# Nanobody substitutions against a Coregonus TLDc domain

Target, a TLDc domain-containing protein from Coregonus (possibly a single domain of it): MGGMDCSTSTLTVIRDNYGQVFGAFCPTTLRISLSYYGTGHTFLFSFSPQLQVYEWKFSNSFFVKGSPDYLAFGGGGGLFGLWLDDGLIHGRSQRCDTFDNDVLSSSDDFLINDLEVWAIS

Starting binder, a 117-residue nanobody: QVQLVESGGGLVQSGDSLRLSCTASGRISSIRHTGWYRQAPGKRRELVADIDSDGDTEYADSVKGRFTISRDNTKDTVYLQMNSLKPEDTAVYYCNALLSREPREYWGKGTQVTVSS

Structure prediction before any mutation:
Amino acid sequence: MGGMDCSTSTLTVIRDNYGQVFGAFCPTTLRISLSYYGTGHTFLFSFSPQLQVYEWKFSNSFFVKGSPDYLAFGGGGGLFGLWLDDGLIHGRSQRCDTFDNDVLSSSDDFLINDLEVWAIS
Amino acid sequence: QVQLVESGGGLVQSGDSLRLSCTASGRISSIRHTGWYRQAPGKRRELVADIDSDGDTEYADSVKGRFTISRDNTKDTVYLQMNSLKPEDTAVYYCNALLSREPREYWGKGTQVTVSS
């Protein structure tokens, strides 16, 4: 993922090994950084069992974290709302402070069968 | 698992200096990032400074030029040198660690820094 200006939004959509569809919306491009970035317009979503959107709870500003080793959305209490490894093979979802989300998959740990990233400008 | 212990907080006057320490124990060889965050009353926790395993650093704009983060690998300790302190720096300061390829972050319990005018 390369960096872009702040006018580009990113929608990440995952279908996992359980057949569940979920992801994240970020109002900026995805990039590697030492710290969290993004804005309060960032949210998580899941289509299982029906569409749920998890918006900012104003608890912290820990929206997106890009590392050489992983990409994560939501944090603050030691757990990530959505965590994807650098190979985009394994992921994990737990309730995080930022979004107070449900686990997005059927299990905390999942394998990524399909991943789409949409740039919206 | 990693445990983080902060020390060095206290009450000081505007213009003073303080040095915070964060000592890590456990699986410390896997730490990718260690950083300092702070939370003032009624505000969200925000980044202050971060240092990665390569020694690259990042600072919040509000502290650039006044605060310095550094690491002593032989002691598994990260320091935050805070110079020219202002009342606006009053907050609980938390140490944070992120490990390589682990879907978890670790936080200390925090240490209070209070800067009087």
């Amino acid at each position: 993922m390369g960096g872009m200006d702040c006018s580009t939004s990113t929608l990440t959509v995952i279908r996992d090994n359980y057949g569940q569809v979920f992801g994240a919306f970020c109002p900026t491009t995805l990039r590697i950084s030492l710290s969290y970035y993004g804005t309060g317009h960032t949210f998580l979503f899941s289509f299982s069992p029906q569409l749920q959107v998890y918006e900012w709870k104003f608890s912290n500003s820990f929206f997106v974290k890009g590392s050489p080793d992983y990409l994560a959305f939501g944090g603050g209490g030691g757990l990530f709302g959505l965590w994807l490894d650098d190979g985009l093979i394994h992921g994990r979802s737990q309730r995080c402070d930022t979004f107070d989300n449900d686990v997005l998959s059927s299990s905390d740990d999942f394998l990524i069968n399909d991943l789409e990233v949409w740039a919206i400008s | 698992q990693v445990q983080l212990v902060e020390s060095g907080g206290g009450l000081v006057q505007s213009g003073d200096s303080l040095r915070l320490s964060c000592t890590a124990s456990g699986r410390i060889s896997s730490i990718r990032h260690t950083g300092w965050y702070r939370q003032a009353p009624g505000k969200r926790r925000e980044l202050v400074a971060d240092i990665d395993s390569d020694g690259d650093t990042e600072y919040a704009d509000s502290v650039k030029g006044r605060f310095t983060i550094s690491r002593d690998n032989t002691k598994d300790t990260v320091y935050l040198q805070m110079n020219s302190l202002k009342p606006e720096d009053t907050a609980v300061y938390y140490c944070n660690a992120l490990l390589s390829r682990e879907p978890r972050e670790y936080w200390g319990k925090g240490t209070q820094v209070t800067v009087s005018s």

The site combines target loops bearing L34, S35, Y36, F62, D69 and G75 to F80 with strand residues such as K65, W83 and R92. The nanobody meets it with all three CDRs and part of its framework. Numbering is sequential along each chain and follows no antibody scheme.

All structures and all changes in binding described here are computed, not measured. Each variant is built on the working design, the best so far, and compared with it.

## 1. S29G, H33E and D52N

This variant changes S to G at position 29, H to E at position 33 and D to N at position 52. Benchmarked against the working design, it ranks far lower for predicted binding. Originally, binder H33 rests against target L34, binder D52 grazes it, and binder S29 has no stable partner. The variant has no reliable pose, so contacts cannot explain the drop.

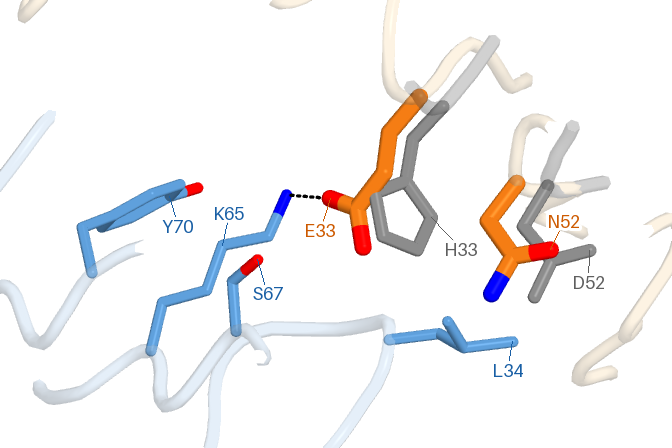
H33E and D52N near target L34, K65, S67 and Y70, with old side chains gray, new ones orange and target residues blue. The close-ups each come from a single predicted structure, whose polar contacts are dashed; the text follows the consensus of the predictions, so the two can differ.

## 2. R32S, E58W and R101D

The substitutions are R to S at position 32, E to W at position 58 and R to D at position 101. As long as they are included, the binder is expected to underperform the working design badly. They remove binder R32's salt bridge to target D69 and put a bulky ring where binder E58 meets target L34; binder R101 has no regular contact to lose. No clear pose emerges, and the effects cannot be separated.

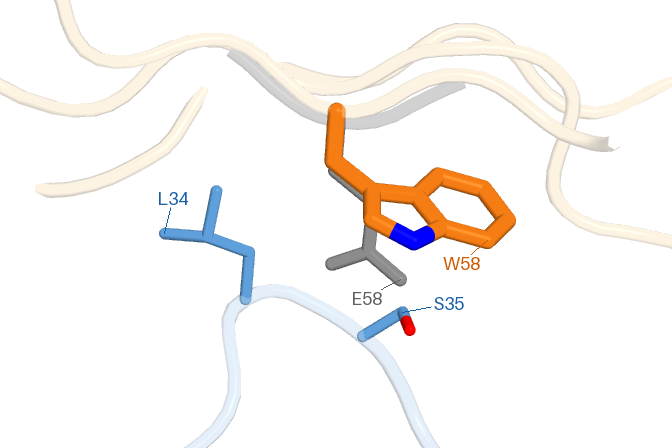
E58W with target L34 and S35, overlaid on the earlier pose.

## 3. D50L, L99Y and P103Y

Here the binder takes D to L at position 50, L to Y at position 99 and P to Y at position 103. Modelled with the target, it is seemingly a much weaker binder. Beforehand, binder D50 touches target L34, binder P103 sits against target W83 and R92, and binder L99 has no lasting contact. The rings may crowd CDR3, but the pose is too uncertain to tell.

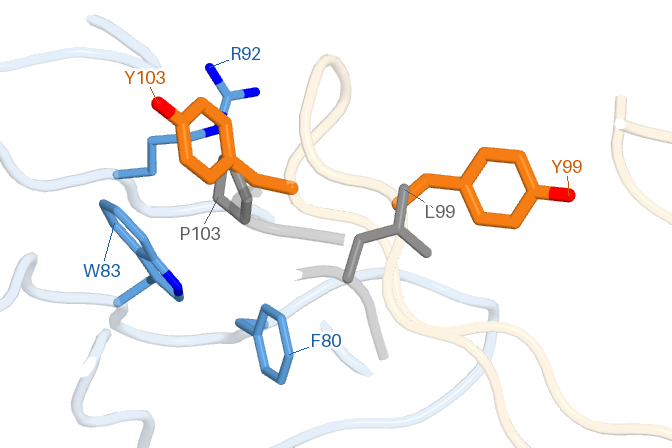
P103Y and L99Y with target F80, W83 and R92.

## 4. R32G

Once R to G at position 32 is in the sequence, predicted affinity is far lower. Glycine cannot replace this CDR1 arginine's salt bridge to target D69, and no dependable pose remains. The starting design probably relies on that side chain as an anchor.

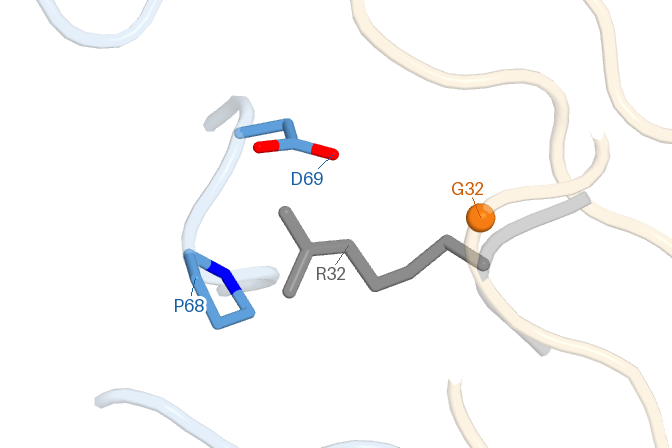
R32G with target P68 and D69.

## 5. R32Y, E58V and R101Y

This variant combines R to Y at position 32, E to V at position 58 and R to Y at position 101. It ranks far below the working design for predicted binding and finds no convincing pose. Losing the charge that pairs with target D69 fits variant 4, although the other substitutions may contribute.

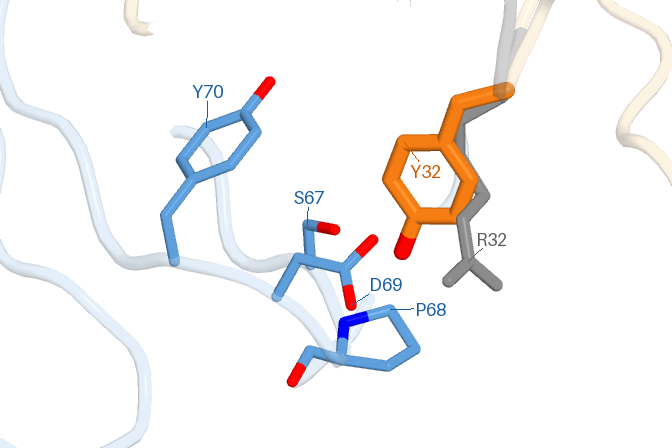
R32Y with target S67, P68, D69 and Y70, overlaid on the earlier pose.

## 6. L98F

With L to F at position 98, the binder is expected to outbind the working design by a wide margin. The CDR3 leucine only brushes target K65, Y70 and F80, whereas phenylalanine nestles against target Y36, K65 and F80. Its broad ring probably fills this partly aromatic patch better.

Binder H33 also gains a hydrogen bond to target K65, and binder R44 and R45 bond to the backbone of target F58 and G76, respectively. Binder E105 loses contact with target F80. This variant becomes the working design.

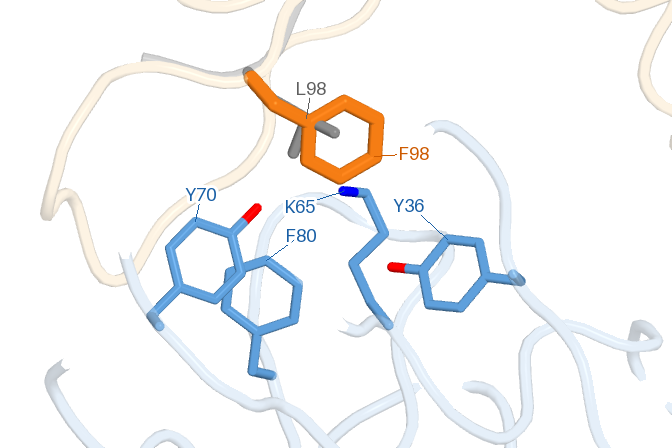
L98F with target Y36, K65, Y70 and F80.

## 7. D52N

The variant with D to N at position 52, modelled in the complex, appears to bind much more weakly. Both CDR2 side chains lie against target L34, so local contacts do not explain this. The losses are elsewhere, between binder R45 and target G76, binder R101 and target D85, and binder E102 and target W83.

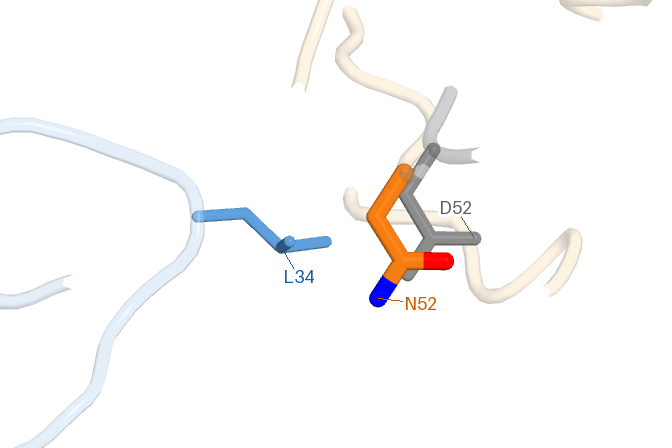
D52N with target L34.

## 8. R101Q

Once R to Q at position 101 is present, predicted affinity is lower. In the working design, this CDR3 arginine lies against target D69 and forms salt bridges with target D85 and D86. Neutral glutamine holds no stable contact, suggesting that this acidic patch wants a positive charge. The binder shifts, its H33 trading target L34 and K65 for D69, and its Y37 leaving target F62.

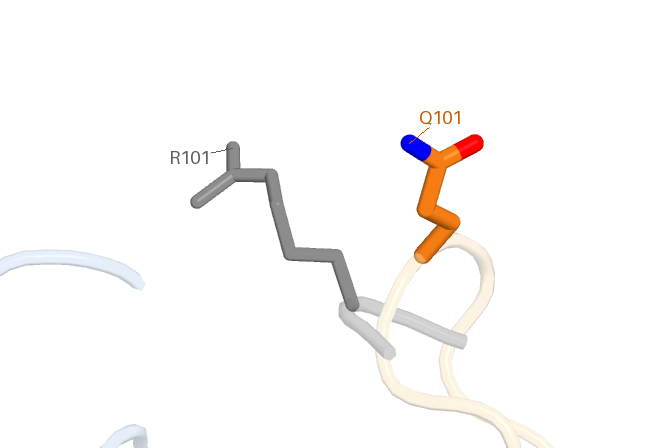
R101Q, with the old binder overlaid on the new pose and no target residue close enough to draw.

## 9. E58T

Benchmarked against the working design, E to T at position 58 ranks lower for predicted binding. Threonine keeps this CDR2 position's contact with target L34 but loses glutamate's hydrogen bond to target S35, perhaps because it is too short. The pose moves much as in variant 8.

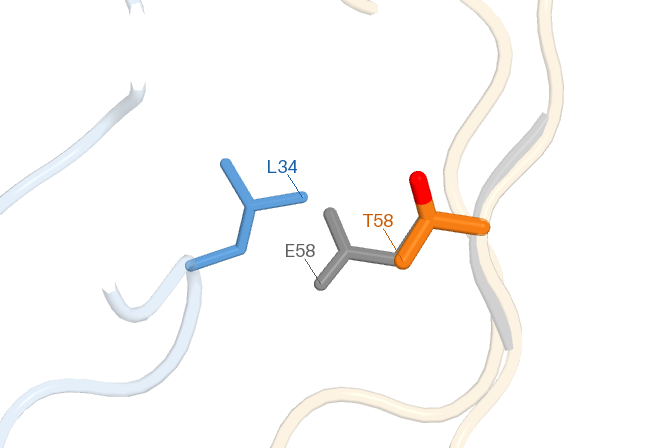
E58T with target L34, the old binder overlaid on the new pose.

## 10. E105Y

As long as E to Y at position 105 is included, the binder is predicted to fall far short of the working design. The CDR3 glutamate hydrogen-bonds to target Y36 and the backbone of target G76, G77 and G78. A carboxylate suits the exposed amides of a glycine-rich loop. Tyrosine probably cannot reproduce that network, and no trustworthy pose results.

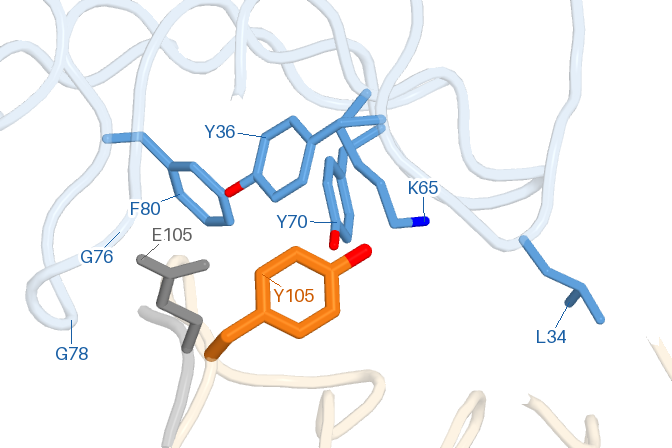
E105Y near target Y36, G76, G78 and F80, overlaid on the earlier pose.

## 11. F98D

Modelled with the target, the variant with F to D at position 98 looks like a much weaker binder. Aspartate hydrogen-bonds to target Y70 but gives up the ring's packing against target Y36, K65 and F80. Binder E105 gains a salt bridge to target K65, while binder H33 loses its bond there. New polar contacts apparently cannot make up for the ring.

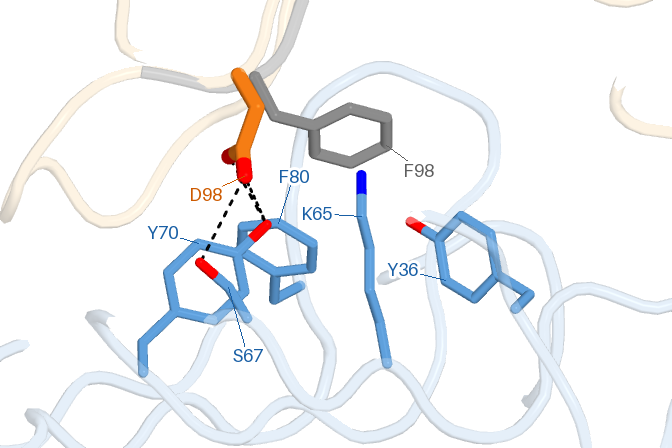
F98D with target Y36, K65, S67, Y70 and F80.

## 12. E58I

Once E to I at position 58 is in place, computed affinity is far lower. Isoleucine cannot hydrogen-bond to target S35 and only skims target L34. The pose shifts, again separating binder H33 from target K65 and binder Y37 from target F62. Together with variant 9, this suggests that reaching target S35 matters more than hydrophobicity here.

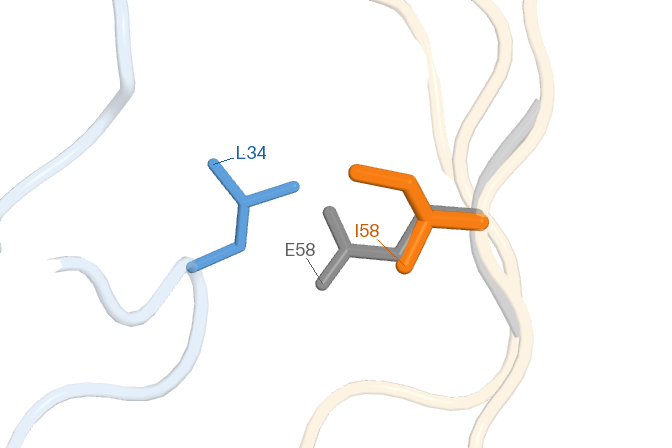
E58I with target L34, the old binder overlaid on the new pose.

## 13. R104K

Against the working design, R to K at position 104 ranks lower for predicted binding. Both CDR3 side chains only lightly touch the target around G78 and F80. Binder W107 gains a hydrogen bond to the backbone of target G76, but binder R101 loses its salt bridge to target D85, so the cost may be indirect.

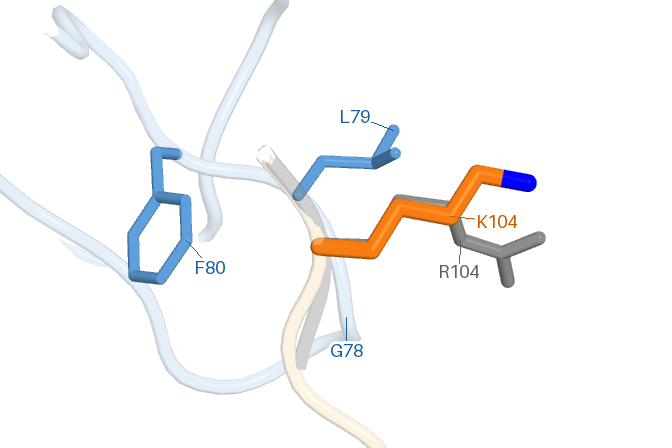
R104K with target G78, L79 and F80.

## 14. R104Y

With R to Y at position 104, the binder is expected to underperform the working design. Tyrosine makes more direct contact than arginine, leaning on target L79 and hydrogen-bonding to target R92. Yet binder R101 again loses target D85, suggesting that binder R104 helps hold CDR3 in shape.

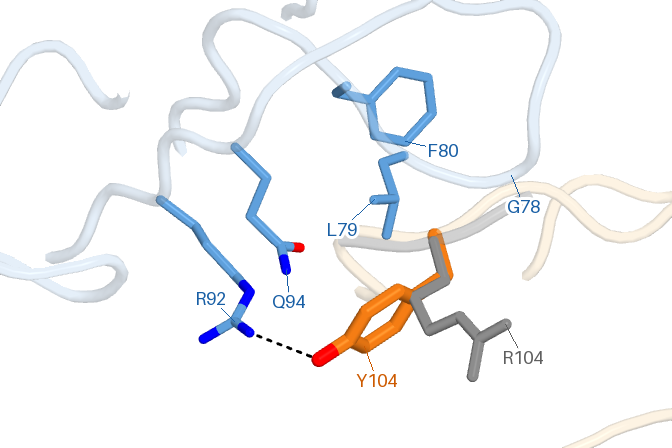
R104Y with target G78, L79, F80, R92 and Q94.

## 15. R32K, F98W and S100E

This variant makes three substitutions: R to K at position 32, F to W at position 98 and S to E at position 100. In the model it is seemingly a far weaker binder, with no settled pose. Binder R32 and S100 both bond to target D69 beforehand. Glutamate could repel that acid, and tryptophan could overfill the space beside target Y36 and F80, but no cause is isolated.

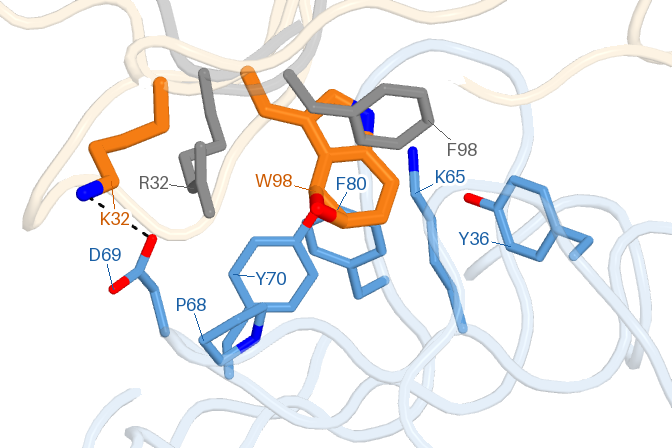
F98W and R32K with target Y36, K65, P68, D69, Y70 and F80.

## 16. S29G, H33E and D52N with F98

Once S to G at position 29, H to E at position 33 and D to N at position 52 join the working design, predicted affinity is higher. Binder E33 keeps histidine's contact with target L34 and replaces its hydrogen bond to target K65 with a salt bridge. Binder N52 stays against target L34, and position 29 still has no stable partner. Binder D50 gains a hydrogen bond to target S35, and binder E105 regains target F80.

The salt bridge is a plausible contributor, though no variant tests it alone. The same trio fares badly in variant 1, so its benefit appears to depend on binder F98, which also touches target K65. All three substitutions are carried forward.

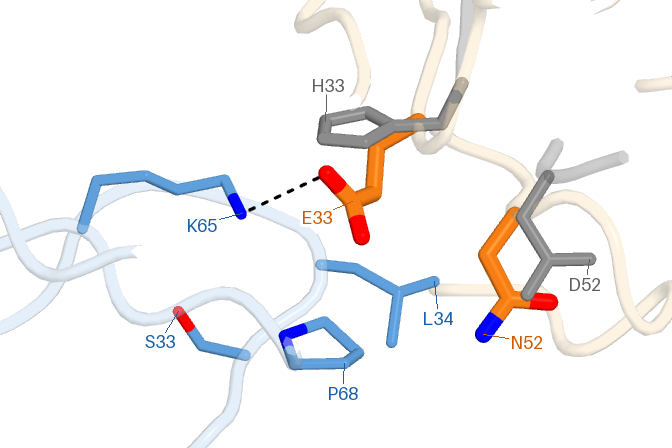
H33E and D52N with target S33, L34, K65 and P68.

## The best design and what the target wants

Variant 16, carrying S29G, H33E, D52N and L98F, is the best overall, with a confidently modelled interface and far better predicted binding than the start.

Final sequence: QVQLVESGGGLVQSGDSLRLSCTASGRIGSIRETGWYRQAPGKRRELVADINSDGDTEYADSVKGRFTISRDNTKDTVYLQMNSLKPEDTAVYYCNAFLSREPREYWGKGTQVTVSS

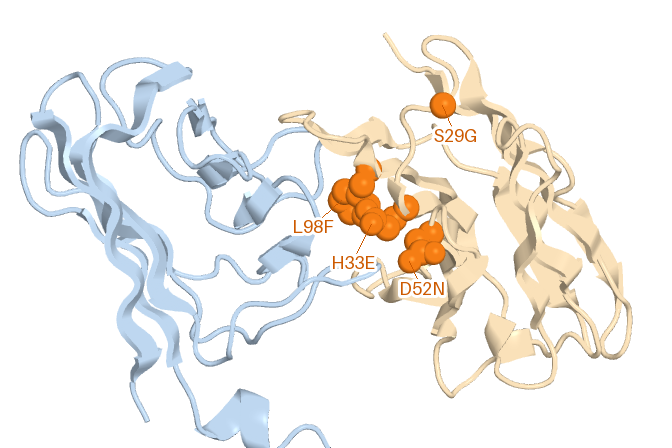
The final complex, with the target pale blue, the binder pale orange and the side chains that differ from the start as orange spheres.

The predictions favor a CDR3 with phenylalanine at 98 against target Y36, K65 and F80, arginine at 101 for target D85 and D86, and glutamate at 105 for the glycine-rich loop. They also favor arginine at 104, despite its sparse contacts, and glutamate at 58 to reach target S35. With binder F98 present, they favor glutamate at 33 facing target K65, accompanied by binder G29 and N52.

Binder R32 is worth retaining, although it ends up against target P68 instead of pairing with D69. Framework Y37, R45 and W107 cover target F62, and binder R44 meets the target's W56 to N60 loop, but none of these is varied.

The predictions argue against aspartate at 98, glutamine at 101, tyrosine at 105, lysine or tyrosine at 104, short branched residues at 58, glycine at 32, and asparagine at 52 without its companion substitutions.